Side-chain replacements in a minibinder against a DUF2493 protein

The target is a DUF2493 domain-containing protein from Actinomycetes.

Target sequence: MRVLITGSRHWTDRATIRDAITAATRAVPASEVTIVHGDCPYGGADLIAADVATELGMRVEAHPADWKRLGKAAGPHRNQLMVDRGADVCLAFPEQGSRGTWDCVRRARTAGIPVTVN

Starting binder sequence: SDTEPISEAEFRRLRRRLLRDPGFREMLRIARRSLREYRAQGLSLEDAAVAFGTEHMSEMTSDERRYFRYGHRNDPVRFFQRILDAQ

Predicted starting complex, target first:
Amino acid sequence: MRVLITGSRHWTDRATIRDAITAATRAVPASEVTIVHGDCPYGGADLIAADVATELGMRVEAHPADWKRLGKAAGPHRNQLMVDRGADVCLAFPEQGSRGTWDCVRRARTAGIPVTVN
Amino acid sequence: SDTEPISEAEFRRLRRRLLRDPGFREMLRIARRSLREYRAQGLSLEDAAVAFGTEHMSEMTSDERRYFRYGHRNDPVRFFQRILDAQ
């Protein structure tokens, strides 16, 4: 089962992320779950979700943006790559000014991936 | 893990210690150059900060990662603008 994480670079509420992951995956063994995320270096939803995944015995798939090659297009391009690889559900953790999160949600919805917004 | 938030008091002690370290001073110089280059490409300062971190966070010490993560969490525009404005 593939769970796409998208969320604020400033997200701090670990419990909300853990509860959302647990609710989405309760029917699947943890070892069969892959948490897919954008690998923001400063933390936020990406690194919290990766840390929760590791604690729960889930697999982690990181997709850092290629800023050197793509500049301004790096974030949107990375979001589309994650969506194109496929996910069974997208869990979104937006905050004020989270334009990258809503870009990822829009792409997920267009691809037919169900989205839960927290 | 380095994702755990630190207090303002911990940050102030950390910053004082780091500013005496020539390796950290070099990392600040690299940060300023990287931010300048990405800003010239049209990135917002927040996106430029993420680009800098994506390239260099794995090269940092744990203390350096905590320093930049604290700045990003609390006021990224002001924090990274001060780095850009430094000589």
């Amino acid at each position: 089962m593939r769970v796409l994480i998208t969320g604020s670079r400033h997200w701090t509420d670990r419990a909300t992320i853990r509860d959302a992951i647990t609710a989405a995956t309760r029917a699947v063994p943890a070892s069969e779950v892959t948490i897919v995320h954008g690998d923001c270096p400063y933390g936020g939803a990406d690194l919290i979700a990766a840390d929760v995944a590791t604690e729960l015995g889930m697999r982690v798939e990181a997709h850092p943006a290629d800023w050197k090659r793509l500049g301004k297009a790096a974030g949107p391009h990375r979001n589309q790559l994650m969506v194109d690889r496929g996910a069974d559900v997208c869990l979104a953790f937006p905050e004020q000014g989270s334009r990258g999160t809503w870009d990822c949600v829009r792409r997920a919805r267009t691809a037919g991936i169900p989205v839960t917004v927290n | 893990s380095d994702t755990e938030p630190i207090s303002e008091a911990e940050f102030r002690r950390l910053r004082r210690r780091l500013l005496r370290d020539p390796g950290f001073r070099e990392m600040l110089r690299i940060a300023r150059r990287s931010l300048r280059e990405y800003r010239a490409q049209g990135l917002s300062l927040e996106d430029a900060a993420v680009a800098f971190g994506t390239e260099h966070m794995s090269e940092m010490t744990s203390d350096e990662r905590r320093y930049f993560r604290y700045g990003h969490r609390n006021d990224p525009v002001r924090f990274f603008q001060r780095i850009l404005d430094a000589q």

All structures and binding outcomes here are computed predictions, not laboratory measurements.

Step 1. L43A/E46K is predicted to destabilize the complex severely. Binder L43 originally rests against target W67, G71 and K72, while binder E46 grazes target R9 and H10. The variant has no reliable pose to inspect. Lost hydrophobic surface or a positive charge near the arginine could be responsible, but the replacements are not tested separately.

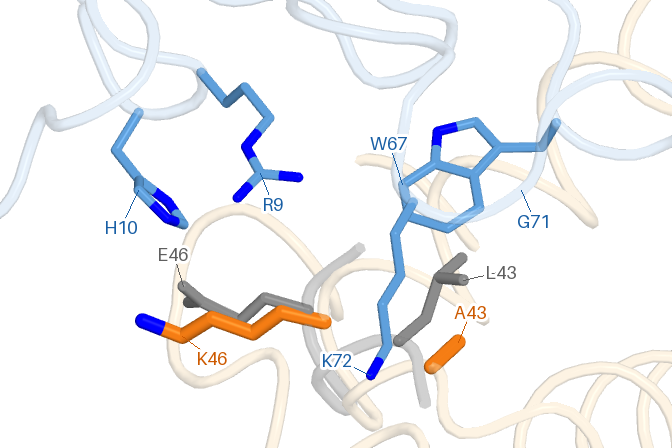
L43A/E46K near target R9, H10, W67, G71 and K72, with old side chains in gray, new ones in orange and target residues in blue. Each close-up shows one of several predicted models, with close polar atoms joined by dashes; some don't hold up in repeat predictions, and the text doesn't count them.

Step 2. E55W gives a much poorer predicted binder. The glutamate, in the binder's third helix, only brushes target K68, whereas tryptophan packs against it. A negative charge near that lysine may be worth more than the added contact.

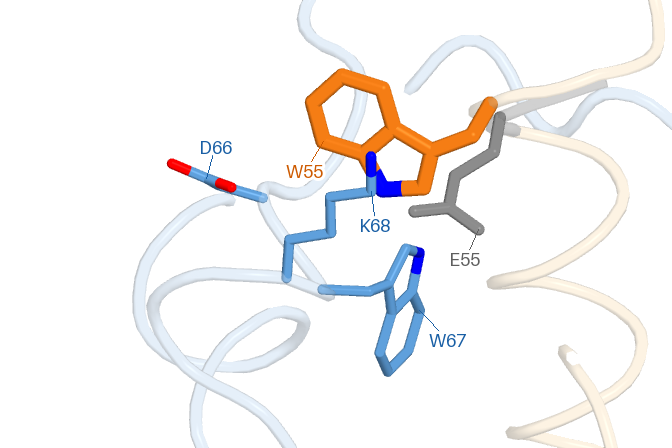
E55W beside target D66, W67 and K68.

Step 3. With H72I, the modelled interface deteriorates. Like the histidine, this isoleucine in the fourth helix lies against target R9 and Y42. It adds a backbone hydrogen bond to target H10, and binder E46 gains a salt bridge with R9, so the contacts do not explain the setback.

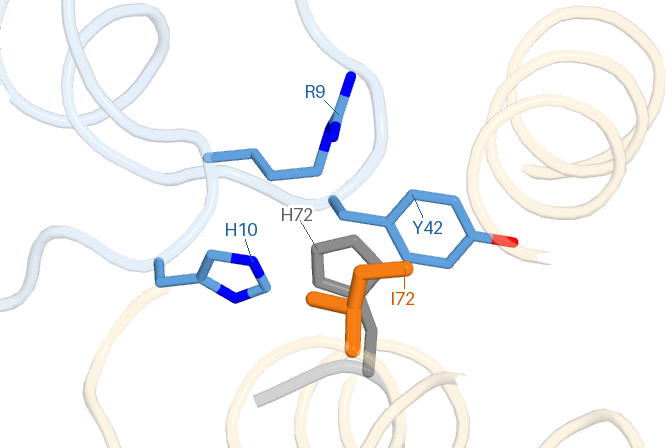
H72I with target R9, H10 and Y42.

Step 4. A51F comes out far behind in the prediction. The binder's alanine sits against target W67, and with phenylalanine no dependable pose emerges. There is probably too little room for a ring so close to the tryptophan.

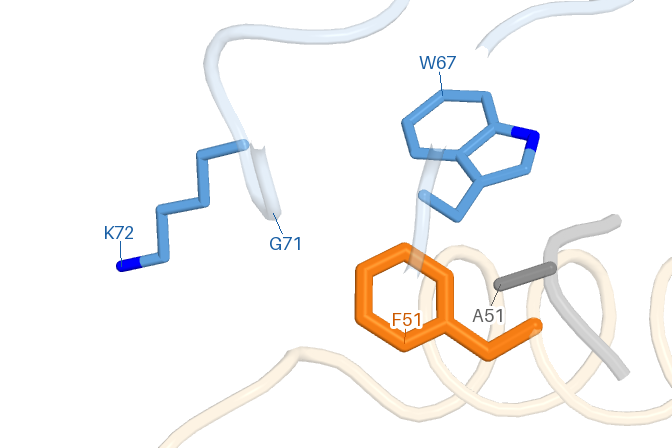
A51F near target W67, G71 and K72.

Step 5. H72D is expected to enhance affinity. Aspartate keeps the packing on target R9 and Y42, forms a salt bridge with R9, and hydrogen-bonds to target H10 through both backbone and side chain. Binder P5 also reaches target T12. These gains apparently outweigh the loss of binder D47's salt bridge with R9. The H72D design becomes the running best.

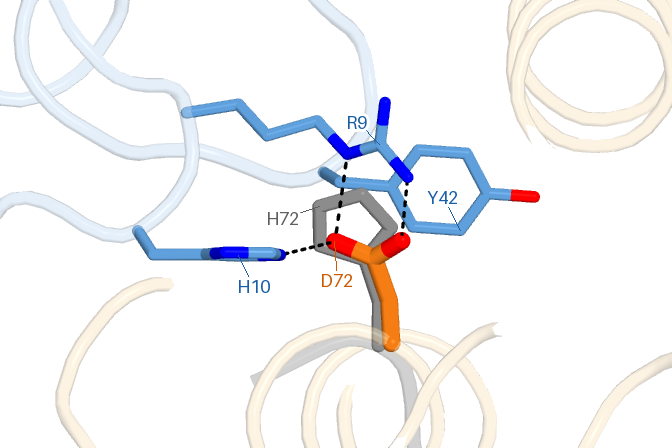
H72D with target R9, H10 and Y42.

Step 6. D47S/E55R is predicted to destabilize the complex greatly. In the running best, binder D47 packs against target W67 and binder E55 forms a salt bridge with target K68. The variant finds no trustworthy pose. Arginine could repel K68, although the serine may share the blame.

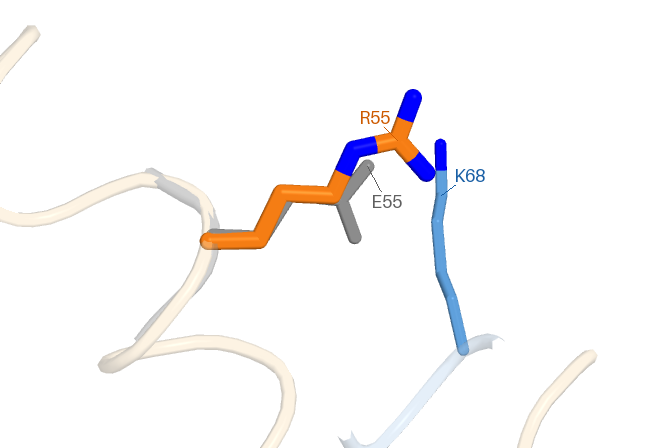
E55R near target K68, with the variant laid onto the earlier design's pose.

Step 7. The modelled interface deteriorates sharply with P5Y/D72K. The new tyrosine keeps proline's contact with target T12 and hydrogen-bonds to the backbone of target G44. Lysine still touches target Y42 but gives up the bonds to target H10 and puts a positive charge beside target R9. Repulsion is a plausible cause, though the tyrosine's effect is unknown.

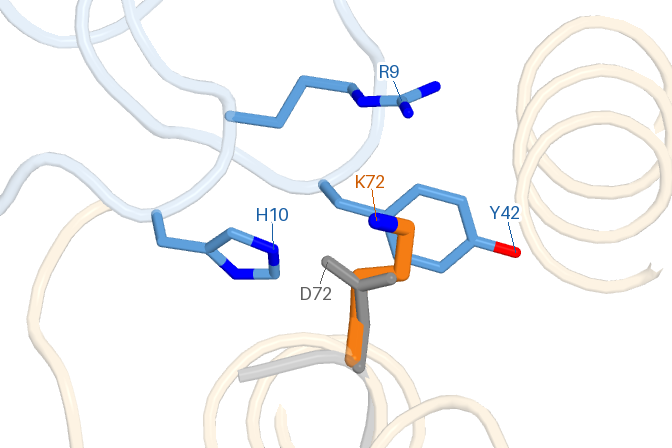
D72K with target R9, H10 and Y42.

Step 8. A51Q is a far poorer predicted binder. Glutamine packs against target W67 and K68 and hydrogen-bonds to their backbone. However, binder Y38 loses contact with W67, binder T54 loses its hydrogen bond to W67, and binder V50 leaves target R9. Together with step 4, this suggests that a larger residue here disturbs the surrounding fit.

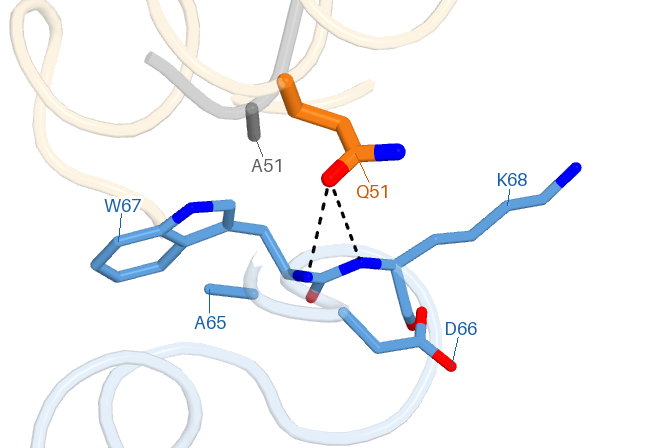
A51Q beside target A65, D66, W67 and K68.

Step 9. E4A leaves predicted binding about the same. Neither residue makes a lasting target contact from this loop near the binder's N-terminus. The running best keeps its glutamate.

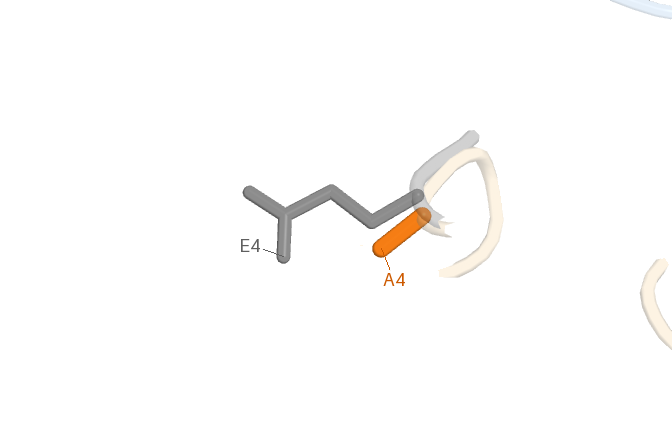
E4A, with no target residue close enough to be drawn.

Step 10. L43Q/D72E is expected to reduce affinity substantially. Glutamate reproduces aspartate's contacts with target R9, H10 and Y42. Glutamine stays against target W67 and K72 but loses target G71, and binder T54's hydrogen bond to W67 disappears. A polar residue may suit the leucine's site poorly, but the longer acid could also carry a cost.

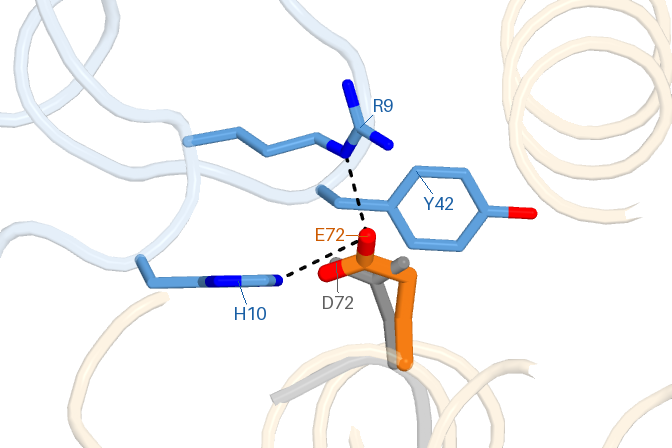
D72E with target R9, H10 and Y42.

Step 11. R73D comes out behind in the prediction. The binder's arginine lies against target T12, whereas aspartate hydrogen-bonds to target H10. Neighboring binder D72 loses its own bonds to H10, and binder T3 leaves target L47. The adjacent acids may be competing for the same histidine.

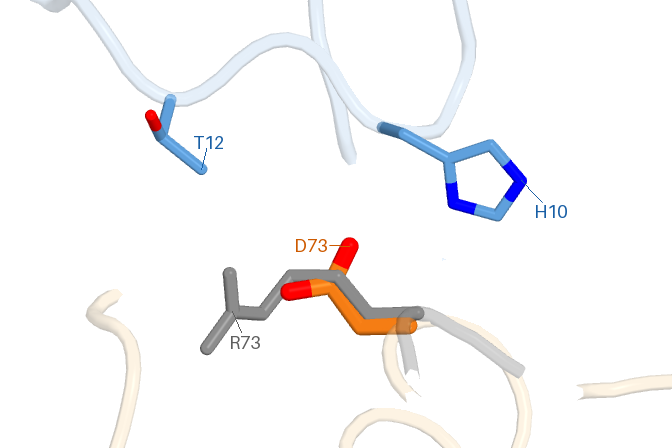
R73D near target H10 and T12.

Step 12. T54H is predicted to destabilize the complex. The binder's threonine both packs against and hydrogen-bonds to target W67, while histidine touches target P64 instead. The compact side chain seems a better fit beside the tryptophan.

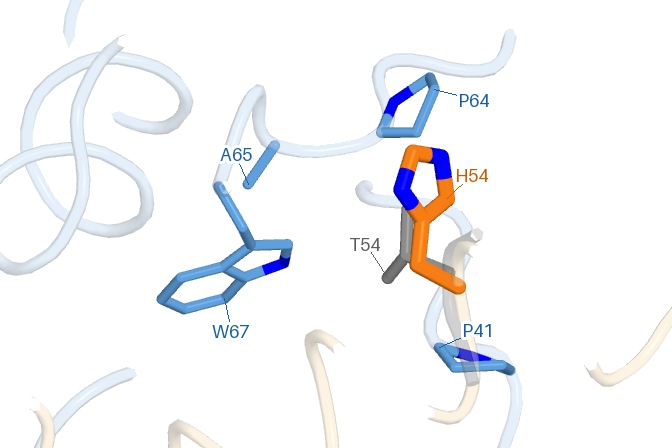
T54H among target P41, P64, A65 and W67.

Step 13. With E4A/D72F, the modelled interface improves. Position 4 still has no steady contact and made no difference alone in step 9, so phenylalanine probably earns the credit. It trades aspartate's polar bonds for packing against target R9, H10 and Y42, whose flat side chains suit an aromatic ring. Binder E46 and D47 now form salt bridges with R9, and E46 hydrogen-bonds to H10. Binder P5's contact with target T12 and binder T54's hydrogen bond to target W67 are lost. Both replacements are carried into the new running best.

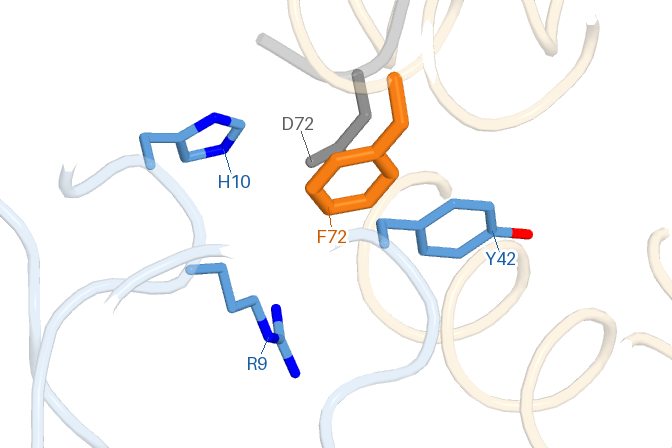
D72F with target R9, H10 and Y42.

Step 14. D47A yields a poorer predicted binder. Aspartate pairs with target R9 and leans on target W67, whereas alanine holds on to neither. Binder T54 regains its hydrogen bond to W67, but this apparently cannot compensate.

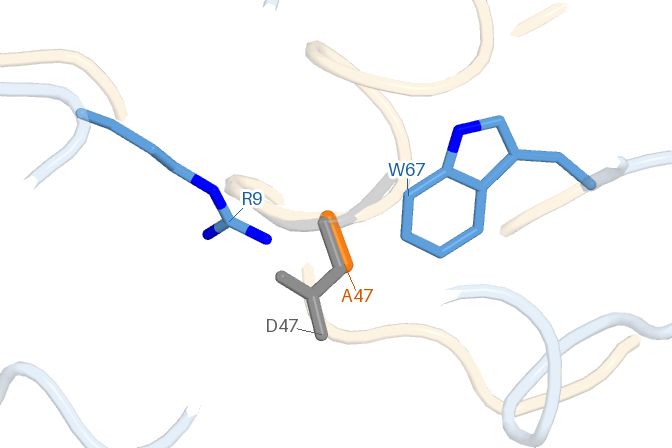
D47A near target R9 and W67.

Step 15. V50A/F72Y is expected to reduce affinity sharply. The binder's valine spans target R9, Y42 and W67, but alanine reaches only W67. Tyrosine keeps the ring's packing and hydrogen-bonds to R9, while binder E46 loses its salt bridge there. Either the thinner packing or the altered bonding around R9 could be responsible.

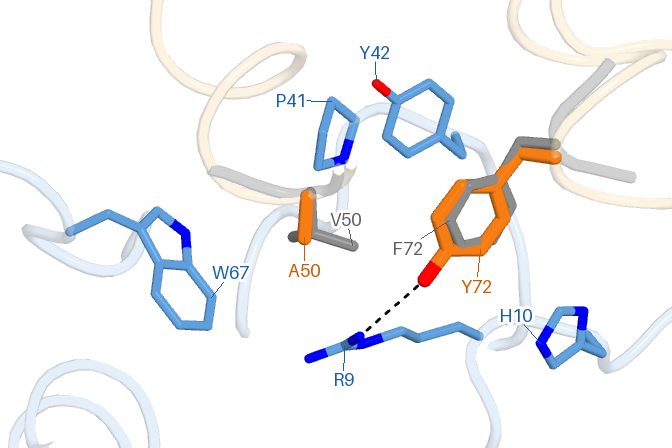
V50A/F72Y among target R9, H10, P41, Y42 and W67.

Step 16. E46L/D47E falls far behind in the prediction. Leucine makes no steady target contact, giving up glutamate's bonds to target R9 and H10. The longer acid at binder position 47 leaves R9 and target W67 to pair with target K72. R9 thus loses its acidic partners, a likely cost that cannot be assigned to one replacement.

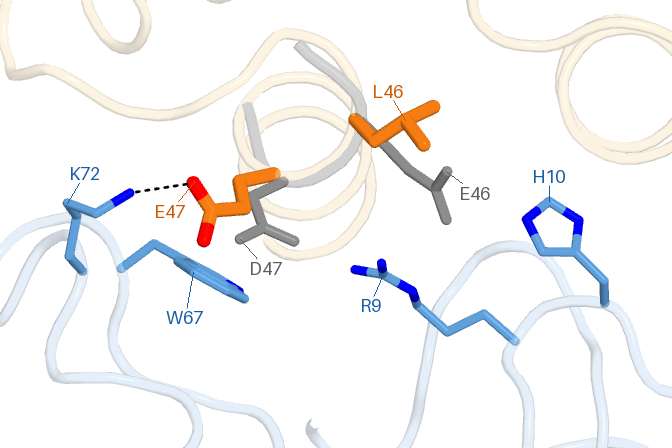
E46L/D47E near target R9, H10, W67 and K72.

Step 17. L43W/F72Y is predicted to destabilize the complex. Tryptophan covers target W67, G71 and K72 as leucine does, but binder Y38 loses its packing on target W67 and K68, perhaps through crowding. Tyrosine touches target H10 and Y42 but no longer R9. Binder E46 loses its salt bridge with R9, as in step 15, so tyrosine may contribute too.

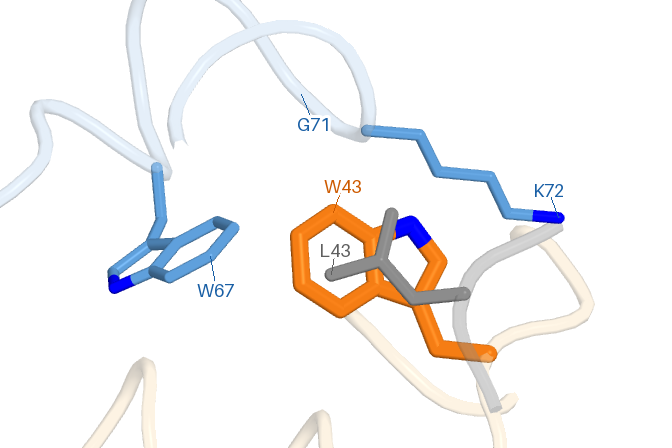
L43W against target W67, G71 and K72.

Step 18. F68M makes little difference to predicted affinity. Both side chains only skim target Y42 from the binder's fourth helix. Binder V50 gains contact with target P41 and binder T54 hydrogen-bonds to target W67, without clear benefit. The running best is unchanged.

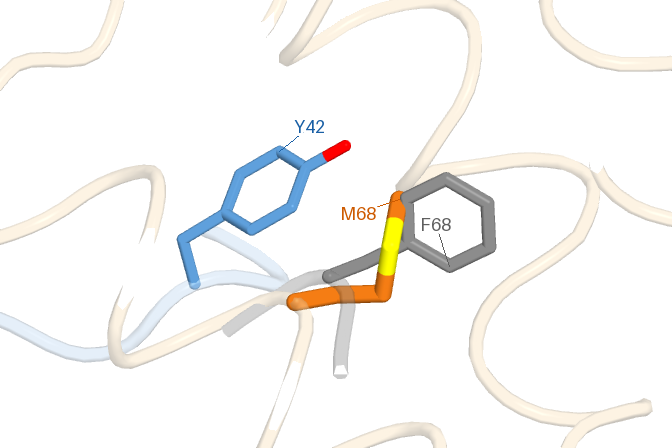
F68M near target Y42.

Step 19. The modelled interface deteriorates with V50I/R69M. Isoleucine retains valine's contacts with target R9, Y42 and W67. Methionine still packs on Y42 but cannot supply arginine's hydrogen bond to the backbone of target P41. That loss may matter, although isoleucine's extra bulk is not ruled out.

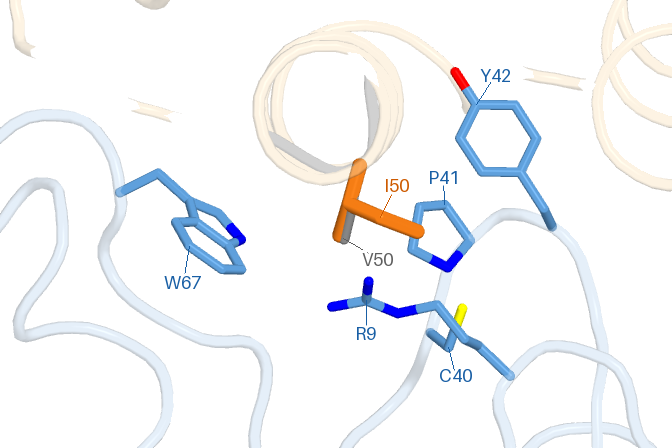
V50I among target R9, C40, P41, Y42 and W67.

The best design overall comes from step 13 and differs from the start by E4A/H72F. It is a much better predicted binder than the starting design, and its interface is modelled with confidence.

Final binder sequence: SDTAPISEAEFRRLRRRLLRDPGFREMLRIARRSLREYRAQGLSLEDAAVAFGTEHMSEMTSDERRYFRYGFRNDPVRFFQRILDAQ

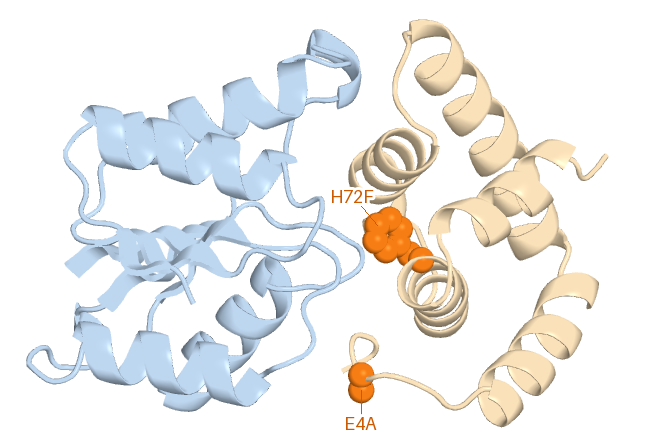
The final complex, with the target in pale blue, the binder in pale orange and the side chains that differ from the start as orange spheres.

Around target R9, H10 and Y42, the predictions favor phenylalanine at binder position 72, supported by acids at 46 and 47. Aspartate at 72 is a lesser alternative, isoleucine does worse than histidine, and lysine and tyrosine appear only in unfavorable pairs. Binder M57, R69 and F80 also pack on Y42, with R69 bonding to the backbone of target P41.

Around target W67, the predictions favor a close fit of modest side chains: alanine at binder position 51, threonine at 54 and, on evidence from paired replacements, valine at 50 and leucine at 43. Binder Y38 covers target W67 and K68, and glutamate at 55 complements that lysine. Binder positions 4 and 68 tolerate the replacements tried.

The changes to avoid, according to these predictions, are added bulk at binder position 51 or 54, removal of the acids at 47 or 55, an acid at 73 beside one at 72, and probably positive charges facing target R9 or K68. A new contact offers little when it displaces those already around it.